The target was an HRDC domain-containing protein from Flavobacteriaceae.

Target sequence: LQQPGSFMMTEDHIYEVGGSDSIVSAGRSGGTDENLVKILKELRKNVAKKRGLAPYLVFQDPSLEDMALKYPVTIEELGNIHGVGEGKAKKYGQEFIDTISRYVEENDITR

Starting nanobody, numbered sequentially along the chain: DVQLVESGGGLVQPGGSLRLSCAASESISGIYFMAWYRQGPGEQRELVAVIFKNGITVYADSVKGRFTISRDNAKNMVYLLMSNLRPEDTAVYYCNRLRGRPWGQGTQVTVSS

This is the structural model for those sequences.
């Protein structure tokens, strides 16, 4: 194997053996933690309702799916999520990183 | 770990209702995700509903609109109100924190004519 950037770990993907489970990341089924996606969609609905916004104006589905792949636990990490910038991360992100942090801790997710 | 005891199961006809209870031995106010799972005959245990510390709920598609999870942190109780029950809801139901261990004995729900 020619390392680096290939065999054991990747920067934005966890290597799969046989095209299935990741060795480093837990909860992936094709790369995205579907239970976390469901949790984040309900959180988005709640945040959007409190702010009088349509849910997609908070975060779009691809952004939530990327969160369920990368498990951001800080505002900085959230700002690096697809479709999320520093502005949206600061504006809407605290409840999301709090929820993801608890999910990671309580489910023993390796990030 | 928090000890959790499930109760409230029973035999019910299709279309009926049951309310499951989960009594915790210690405070659950610090546990962010509480959940109900179920395991039907010969099946793997599946997640049915989750309730966040702040009251947000998530449901499996198969039970959405029929089941309601709630929690009472002051009484250290979690509930699952099940309505419009169907034969496929037949299972042993378990309460736990998300990915919690160990599992309790569960409470049997049987939906049958």
């Amino acid at each position: 194997l020619q390392q680096p950037g290939s065999f054991m770990m990747t920067e934005d993907h966890i290597y799969e053996v046989g095209g299935s489970d990741s060795i480093v990341s837990a909860g992936r089924s094709g790369g995205t933690d579907e239970n976390l996606v469901k949790i984040l969609k309900e959180l988005r609905k709640n945040v959007a309702k409190k702010r009088g916004l349509a849910p997609y104006l908070v975060f779009q589905d691809p952004s939530l799916e990327d969160m369920a792949l990368k498990y951001p636990v800080t505002i900085e990490e959230l700002g690096n999520i697809h479709g999320v910038g520093e502005g949206k991360a600061k504006k809407y992100g605290q409840e999301f990183i709090d929820t993801i942090s608890r999910y990671v801790e309580e489910n023993d997710i390796t990030r | 770990d928090v000890q959790l005891v499930e109760s409230g199961g029973g035999l019910v006809q299709p279309g009926g209702s049951l309310r499951l209870s989960c009594a915790a031995s210690e405070s659950i106010s610090g546990i962010y995700f509480m959940a109900w799972y179920r395991q039907g005959p010969g099946e793997q245990r599946e997640l049915v509903a989750v309730i966040f510390k702040n009251g947000i709920t998530v449901y499996a598609d198969s039970v959405k609109g029929r089941f309601t999870i709630s929690r009472d942190n002051a009484k250290n109780m979690v509930y699952l109100l099940m309505s419009n029950l169907r034969p496929e809801d037949t299972a042993v139901y378990y309460c736990n924190r998300l990915r919690g261990r160990p599992w309790g004995q569960g409470t049997q729900v049987t939906v049958s004519s």

All structures and binding outcomes here were computed rather than measured.

The first mutant carried I56V in CDR2, where the binder's Ile56 lay against the target's Glu42, Leu43 and Asn46. Introducing it brought a predicted decline in binding relative to the starting design, which remained the incumbent. Valine only grazed Glu42 and Asn46, and the nanobody shifted, losing the salt bridge from its Arg99 to the target's Asp108. One carbon shorter, valine probably could not reach far enough along this helix.

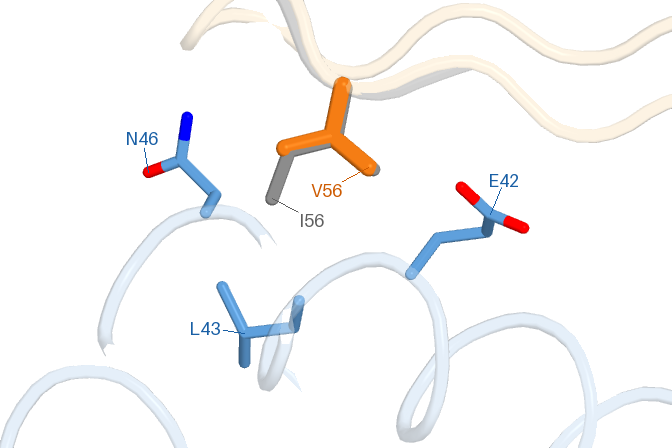
I56V beside the target's Glu42, Leu43 and Asn46, with the old side chain gray, the new one orange and target residues blue. These views use one predicted model apiece and draw its polar contacts as dashes; some don't hold up in repeat predictions, and the text doesn't count them.

F52H and L98P came together, replacing Phe52 in CDR2, which touched the target's Ile39, and Leu98 in CDR3, which touched its Tyr103. The model said the pair weakened the interface. No reliable pose emerged. Histidine is more polar than phenylalanine and proline constrains the backbone, so either could have been responsible.

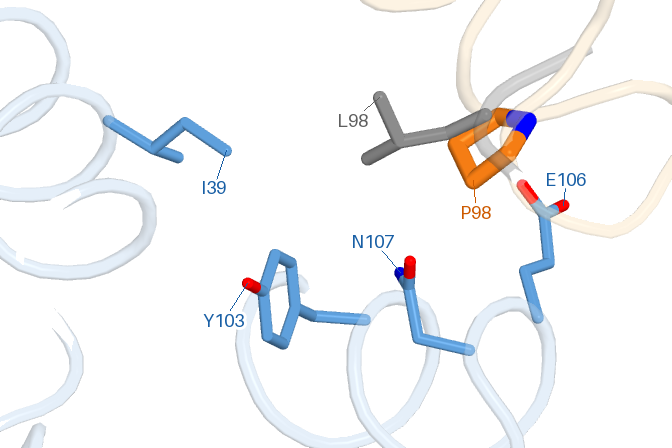
L98P with the target's Ile39, Tyr103, Glu106 and Asn107.

R99S changed the CDR3 arginine that rested on the target's Asn107, hydrogen-bonded to its backbone and paired with Asp108. Binding was expected to stay about level with the incumbent, which was retained. In a shifted pose, serine still touched and hydrogen-bonded to Asn107. The salt bridge therefore seemed dispensable, as exposed ones often are.

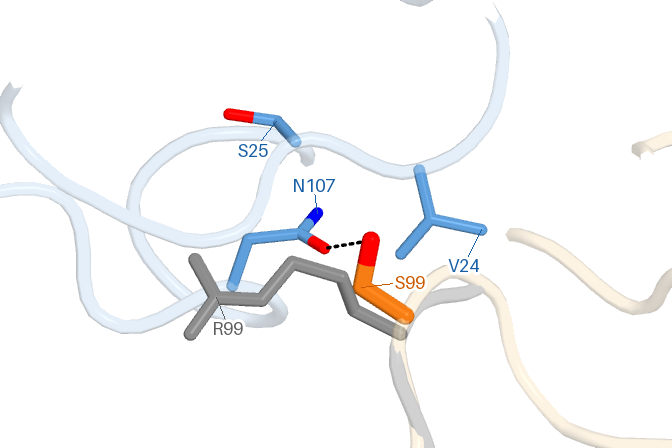
R99S with the target's Val24, Ser25 and Asn107.

L98T and R99D altered neighboring CDR3 residues, which met the target's Tyr103 and its Asn107 and Asp108, respectively. The predicted affinity trailed the incumbent's, and the complex could not be modelled with confidence. Threonine offers less hydrophobic surface, while aspartate might be repelled by Asp108, but their effects could not be separated.

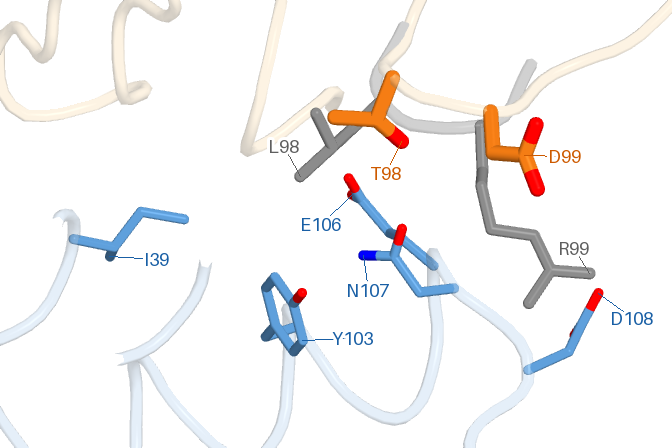
L98T and R99D with the target's Tyr103, Asn107 and Asp108.

Y32Q was paired with I56Q. Tyr32 in CDR1 leaned on the target's Arg102 and made a backbone hydrogen bond to Glu106, while Ile56 covered Glu42, Leu43 and Asn46. With both introduced, predicted binding was greatly weakened, and the pose was uncertain. Flexible, polar glutamines may have been poor substitutes for two packing surfaces, though neither could be blamed individually.

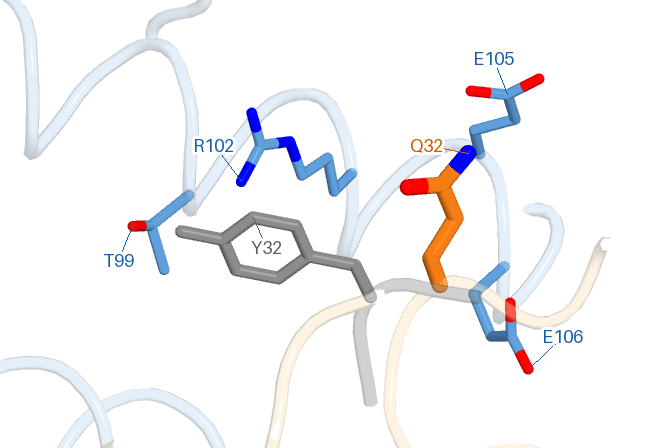
Y32Q with the target's Thr99, Arg102 and Glu106.

F33I replaced the CDR1 phenylalanine that sat among the target's Ile39, Thr99, Arg102 and Tyr103 and made a backbone hydrogen bond to Glu106. The model suggested that this mutant bound far less strongly. It found no convincing pose. Isoleucine is also hydrophobic, so the loss pointed to a need for the ring's size or flat shape.

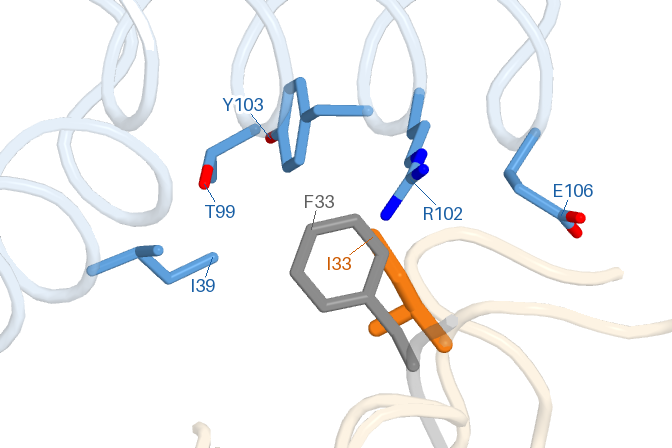
F33I with the target's Ile39, Thr99, Arg102 and Tyr103.

F33V put valine in place of the same ring between the target's Ile39 and Tyr103. What followed was a steep decline in predicted binding, again without a dependable pose. Smaller than isoleucine and likewise branched near the backbone, valine probably left much of the site unfilled.

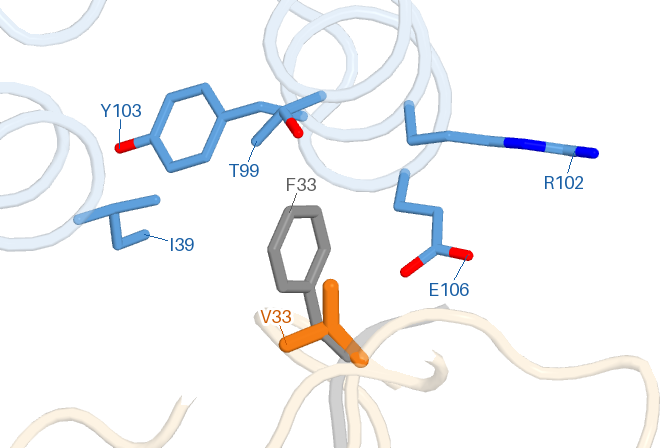
F33V with the target's Ile39, Thr99, Arg102 and Tyr103.

Y32R exchanged the tyrosine lying on the target's Arg102 for arginine. According to the model, this severely weakened the interface, and the nanobody could not be placed reliably. An aromatic ring can stack against an arginine, whereas a second positive charge may have been repelled.

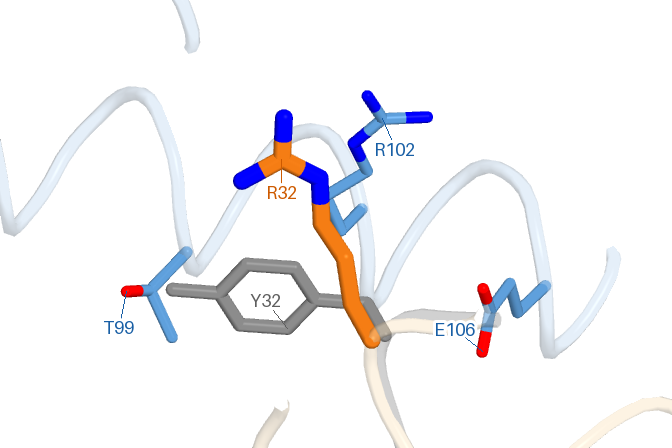
Y32R with the target's Thr99, Arg102 and Glu106.

Y32R was then combined with L98I, changing the binder's contacts with the target's Arg102 and Tyr103. Binding was expected to fall far below the incumbent's, and no trustworthy pose appeared. Since Y32R alone had done much the same, this revealed little about isoleucine at position 98.

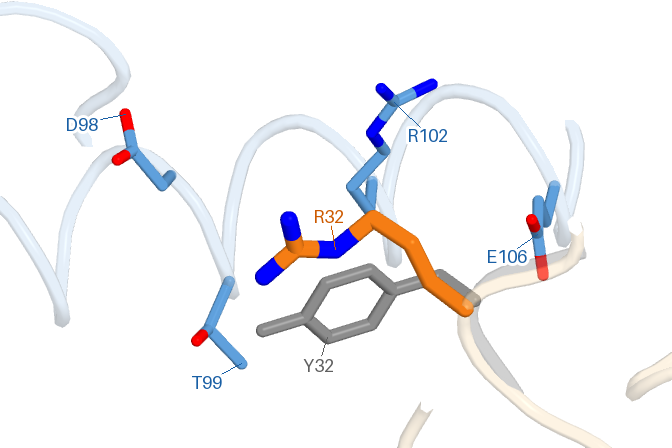
Y32R in the double mutant, with the target's Asp98, Thr99, Arg102 and Glu106.

F52R substituted arginine for the ring touching the target's Ile39. Its predicted affinity lagged far behind the incumbent's, with the pose left unresolved. A charged group is costly to bury against a hydrocarbon side chain, which may explain the result.

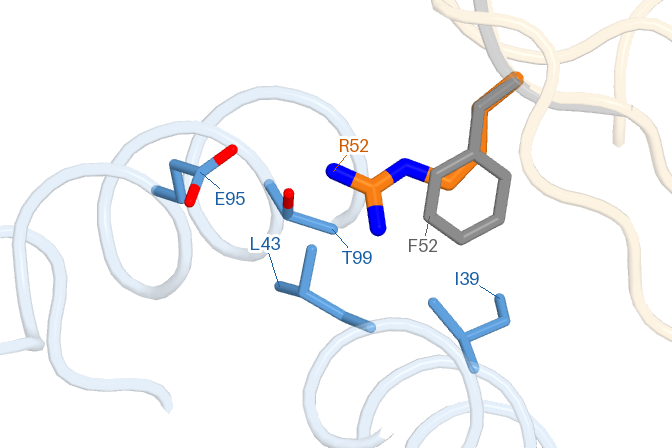
F52R with the target's Ile39, Leu43, Glu95 and Thr99.

F33M and I56V together changed the ring between the target's Ile39 and Tyr103 and the isoleucine beside Glu42, Leu43 and Asn46. When they were introduced, modelled binding dropped sharply and no clear pose remained. I56V alone had cost less, suggesting that flexible methionine added to the damage, although it was not tested separately.

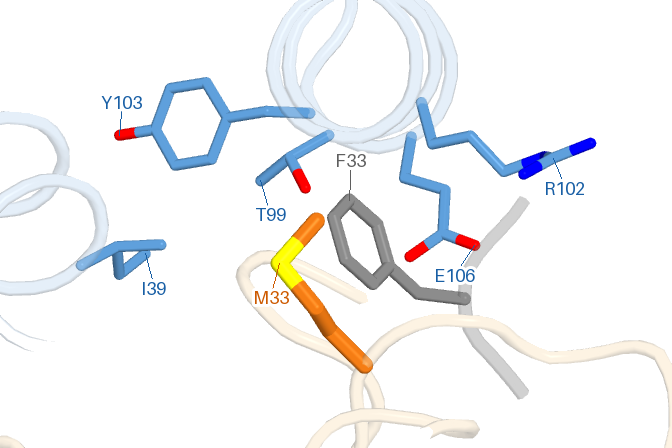
F33M with the target's Ile39, Thr99, Arg102 and Tyr103.

I56W placed tryptophan where isoleucine had met the target's Glu42, Leu43 and Asn46. This mutant was predicted to bind less strongly. Tryptophan kept Leu43 and Asn46 but gave up Glu42, and the pose moved, breaking the binder's Arg99 salt bridge. With both smaller and larger residues faring worse, the site appeared to suit isoleucine's dimensions.

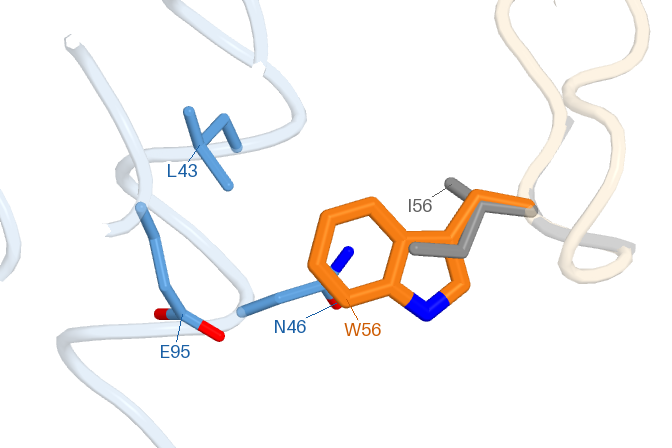
I56W with the target's Leu43, Asn46 and Glu95.

F33L put leucine at the position contacting the target's Ile39, Thr99, Arg102 and Tyr103. The result was a decline in predicted binding, milder than with isoleucine or valine, though the pose was still uncertain. Leucine branches where phenylalanine does and may have mimicked it better, without replacing the full ring.

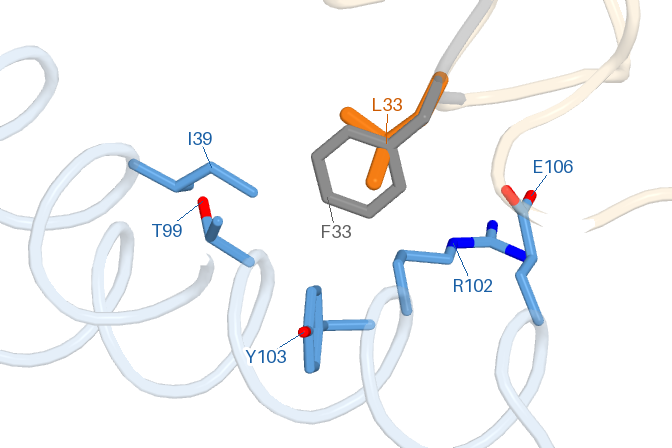
F33L with the target's Ile39, Thr99, Arg102 and Tyr103.

I31F and L98Y enlarged Ile31 in CDR1, which only brushed the target's Glu106, and Leu98, which rested on Tyr103. The model indicated a much weaker interface and offered no credible pose. Either ring could have crowded the target's helix, but there were no contacts to confirm this.

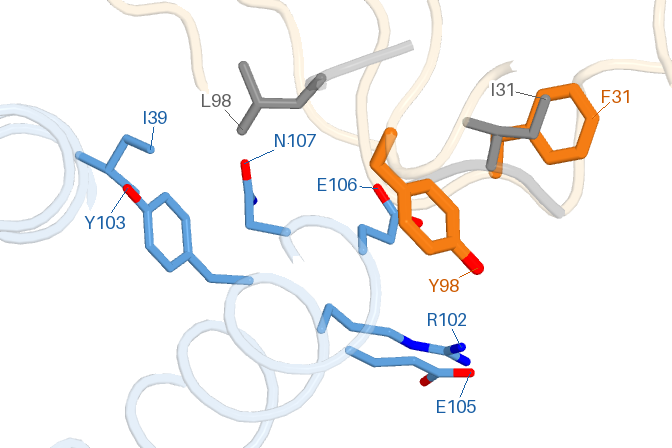
I31F and L98Y with the target's Arg102, Tyr103, Glu106 and Asn107.

R99N put asparagine in place of the arginine that engaged the target's Asn107 and Asp108. Binding was expected to increase, and this mutant became the incumbent. Asparagine touched and hydrogen-bonded to Asn107, and the shifted pose added two hydrogen bonds, from the binder's Gly30 backbone to the target's Arg102 and from its Arg97 to the backbone of Glu106. Serine had also bonded to Asn107 without a gain, so the benefit probably came from how asparagine let the loops settle.

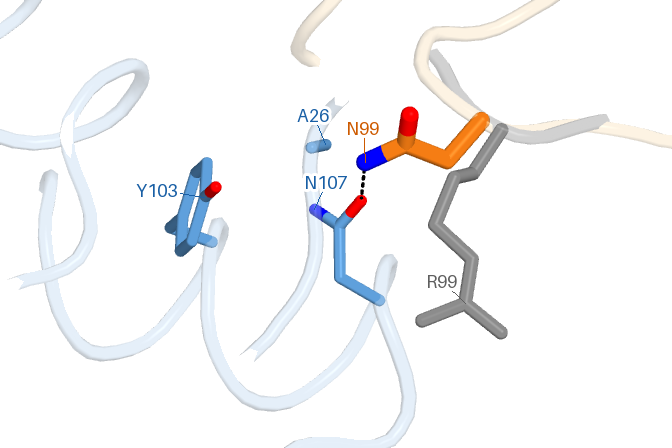
R99N with the target's Ala26, Tyr103 and Asn107.

Y32T, made on this new background, replaced the tyrosine that contacted the target's Arg102 and bonded through its backbone to Glu106. The predicted affinity fell short of the incumbent's. Threonine touched and hydrogen-bonded to Arg102, but the pose moved and the Glu106 bond was lost. The new polar contact apparently did not compensate for that bond and the broad aromatic face.

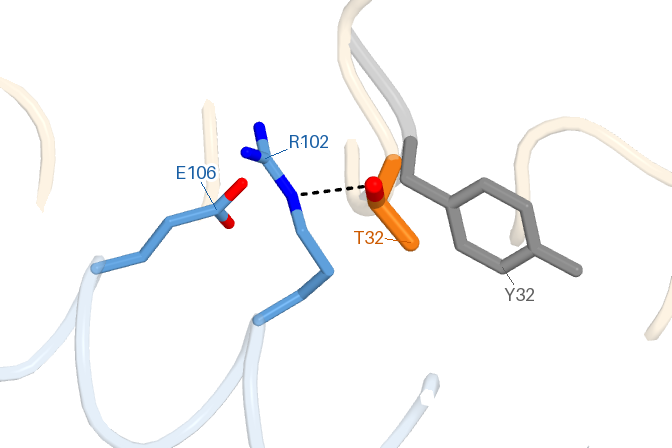
Y32T with the target's Arg102 and Glu106.

F52L exchanged the ring on the target's Ile39 for leucine. When it was introduced, predicted binding improved greatly, and the design carrying R99N and F52L became the incumbent. Leucine still lay against Ile39, so the contacts alone did not explain the gain. A smaller side chain that stayed nonpolar, unlike histidine or arginine, may have allowed a snugger fit in the shifted pose.

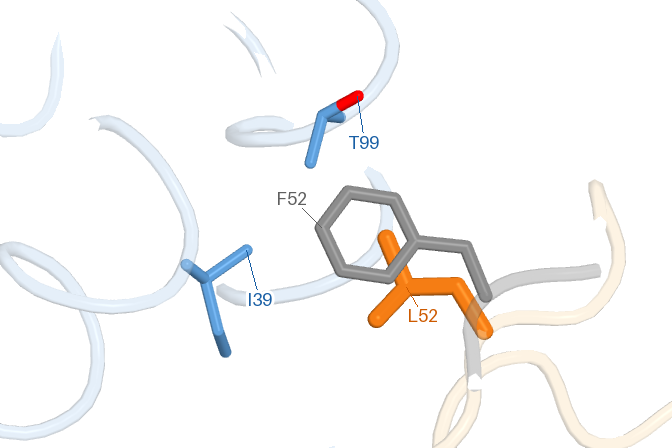
F52L with the target's Ile39 and Thr99.

V50I and K53L changed two CDR2 residues, neither of which had consistently touched the target. The model suggested that this mutant bound more strongly, and both mutations were kept. The pose shifted and Ile50 reached the target's Ile39, while Leu53 still made no lasting contact. Extra hydrophobic packing was a plausible cause, but an indirect contribution from K53L could not be excluded.

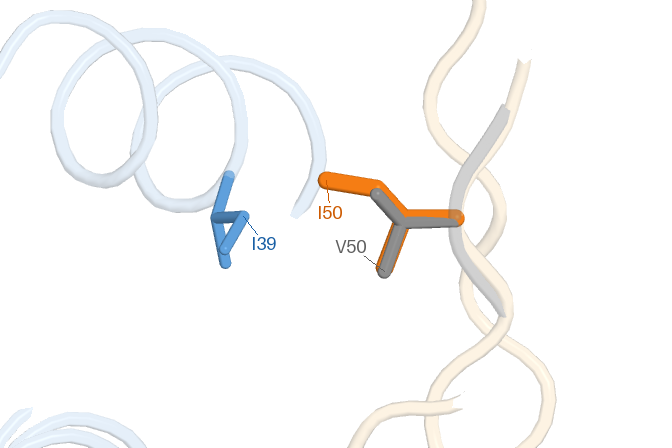
V50I with the target's Ile39.

The best design overall carried V50I, F52L, K53L and R99N. It had a confidently modelled interface and was predicted to bind far better than the starting nanobody.

Final sequence: DVQLVESGGGLVQPGGSLRLSCAASESISGIYFMAWYRQGPGEQRELVAIILLNGITVYADSVKGRFTISRDNAKNMVYLLMSNLRPEDTAVYYCNRLNGRPWGQGTQVTVSS

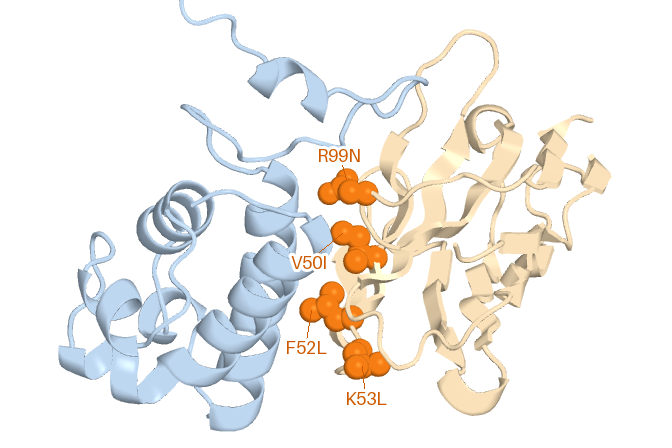
The final complex, with the target pale blue, the binder pale orange and the mutated side chains as orange spheres.

The predictions favored a binder that covered the target's Ile39 and Tyr103 with closely fitted hydrophobic side chains. Phe33 appeared central, since every aliphatic replacement fared worse. Around it, the favored residues were leucine at 52 and probably isoleucine at 50 against Ile39, and isoleucine at 56 along Glu42, Leu43 and Asn46. Leu98 on Tyr103 was worth retaining, although it was only ever changed alongside another residue. The binder's Val58, which touched Lys38, Ile39 and Glu42, went untested.

At the polar edge, the predictions favored tyrosine at 32 against the target's Arg102, neutral asparagine at 99 against Asn107, and preserving the hydrogen bonds to Glu106. The final model also placed the framework's Arg45 and Trp103 against the target's Asp21, and the binder's Lys64 in a salt bridge with Glu42 but near the like-charged Lys45; none of these was probed. The changes to avoid were losing the ring at 32 or 33, putting arginine at 32 or 52, and shrinking or greatly enlarging residue 56.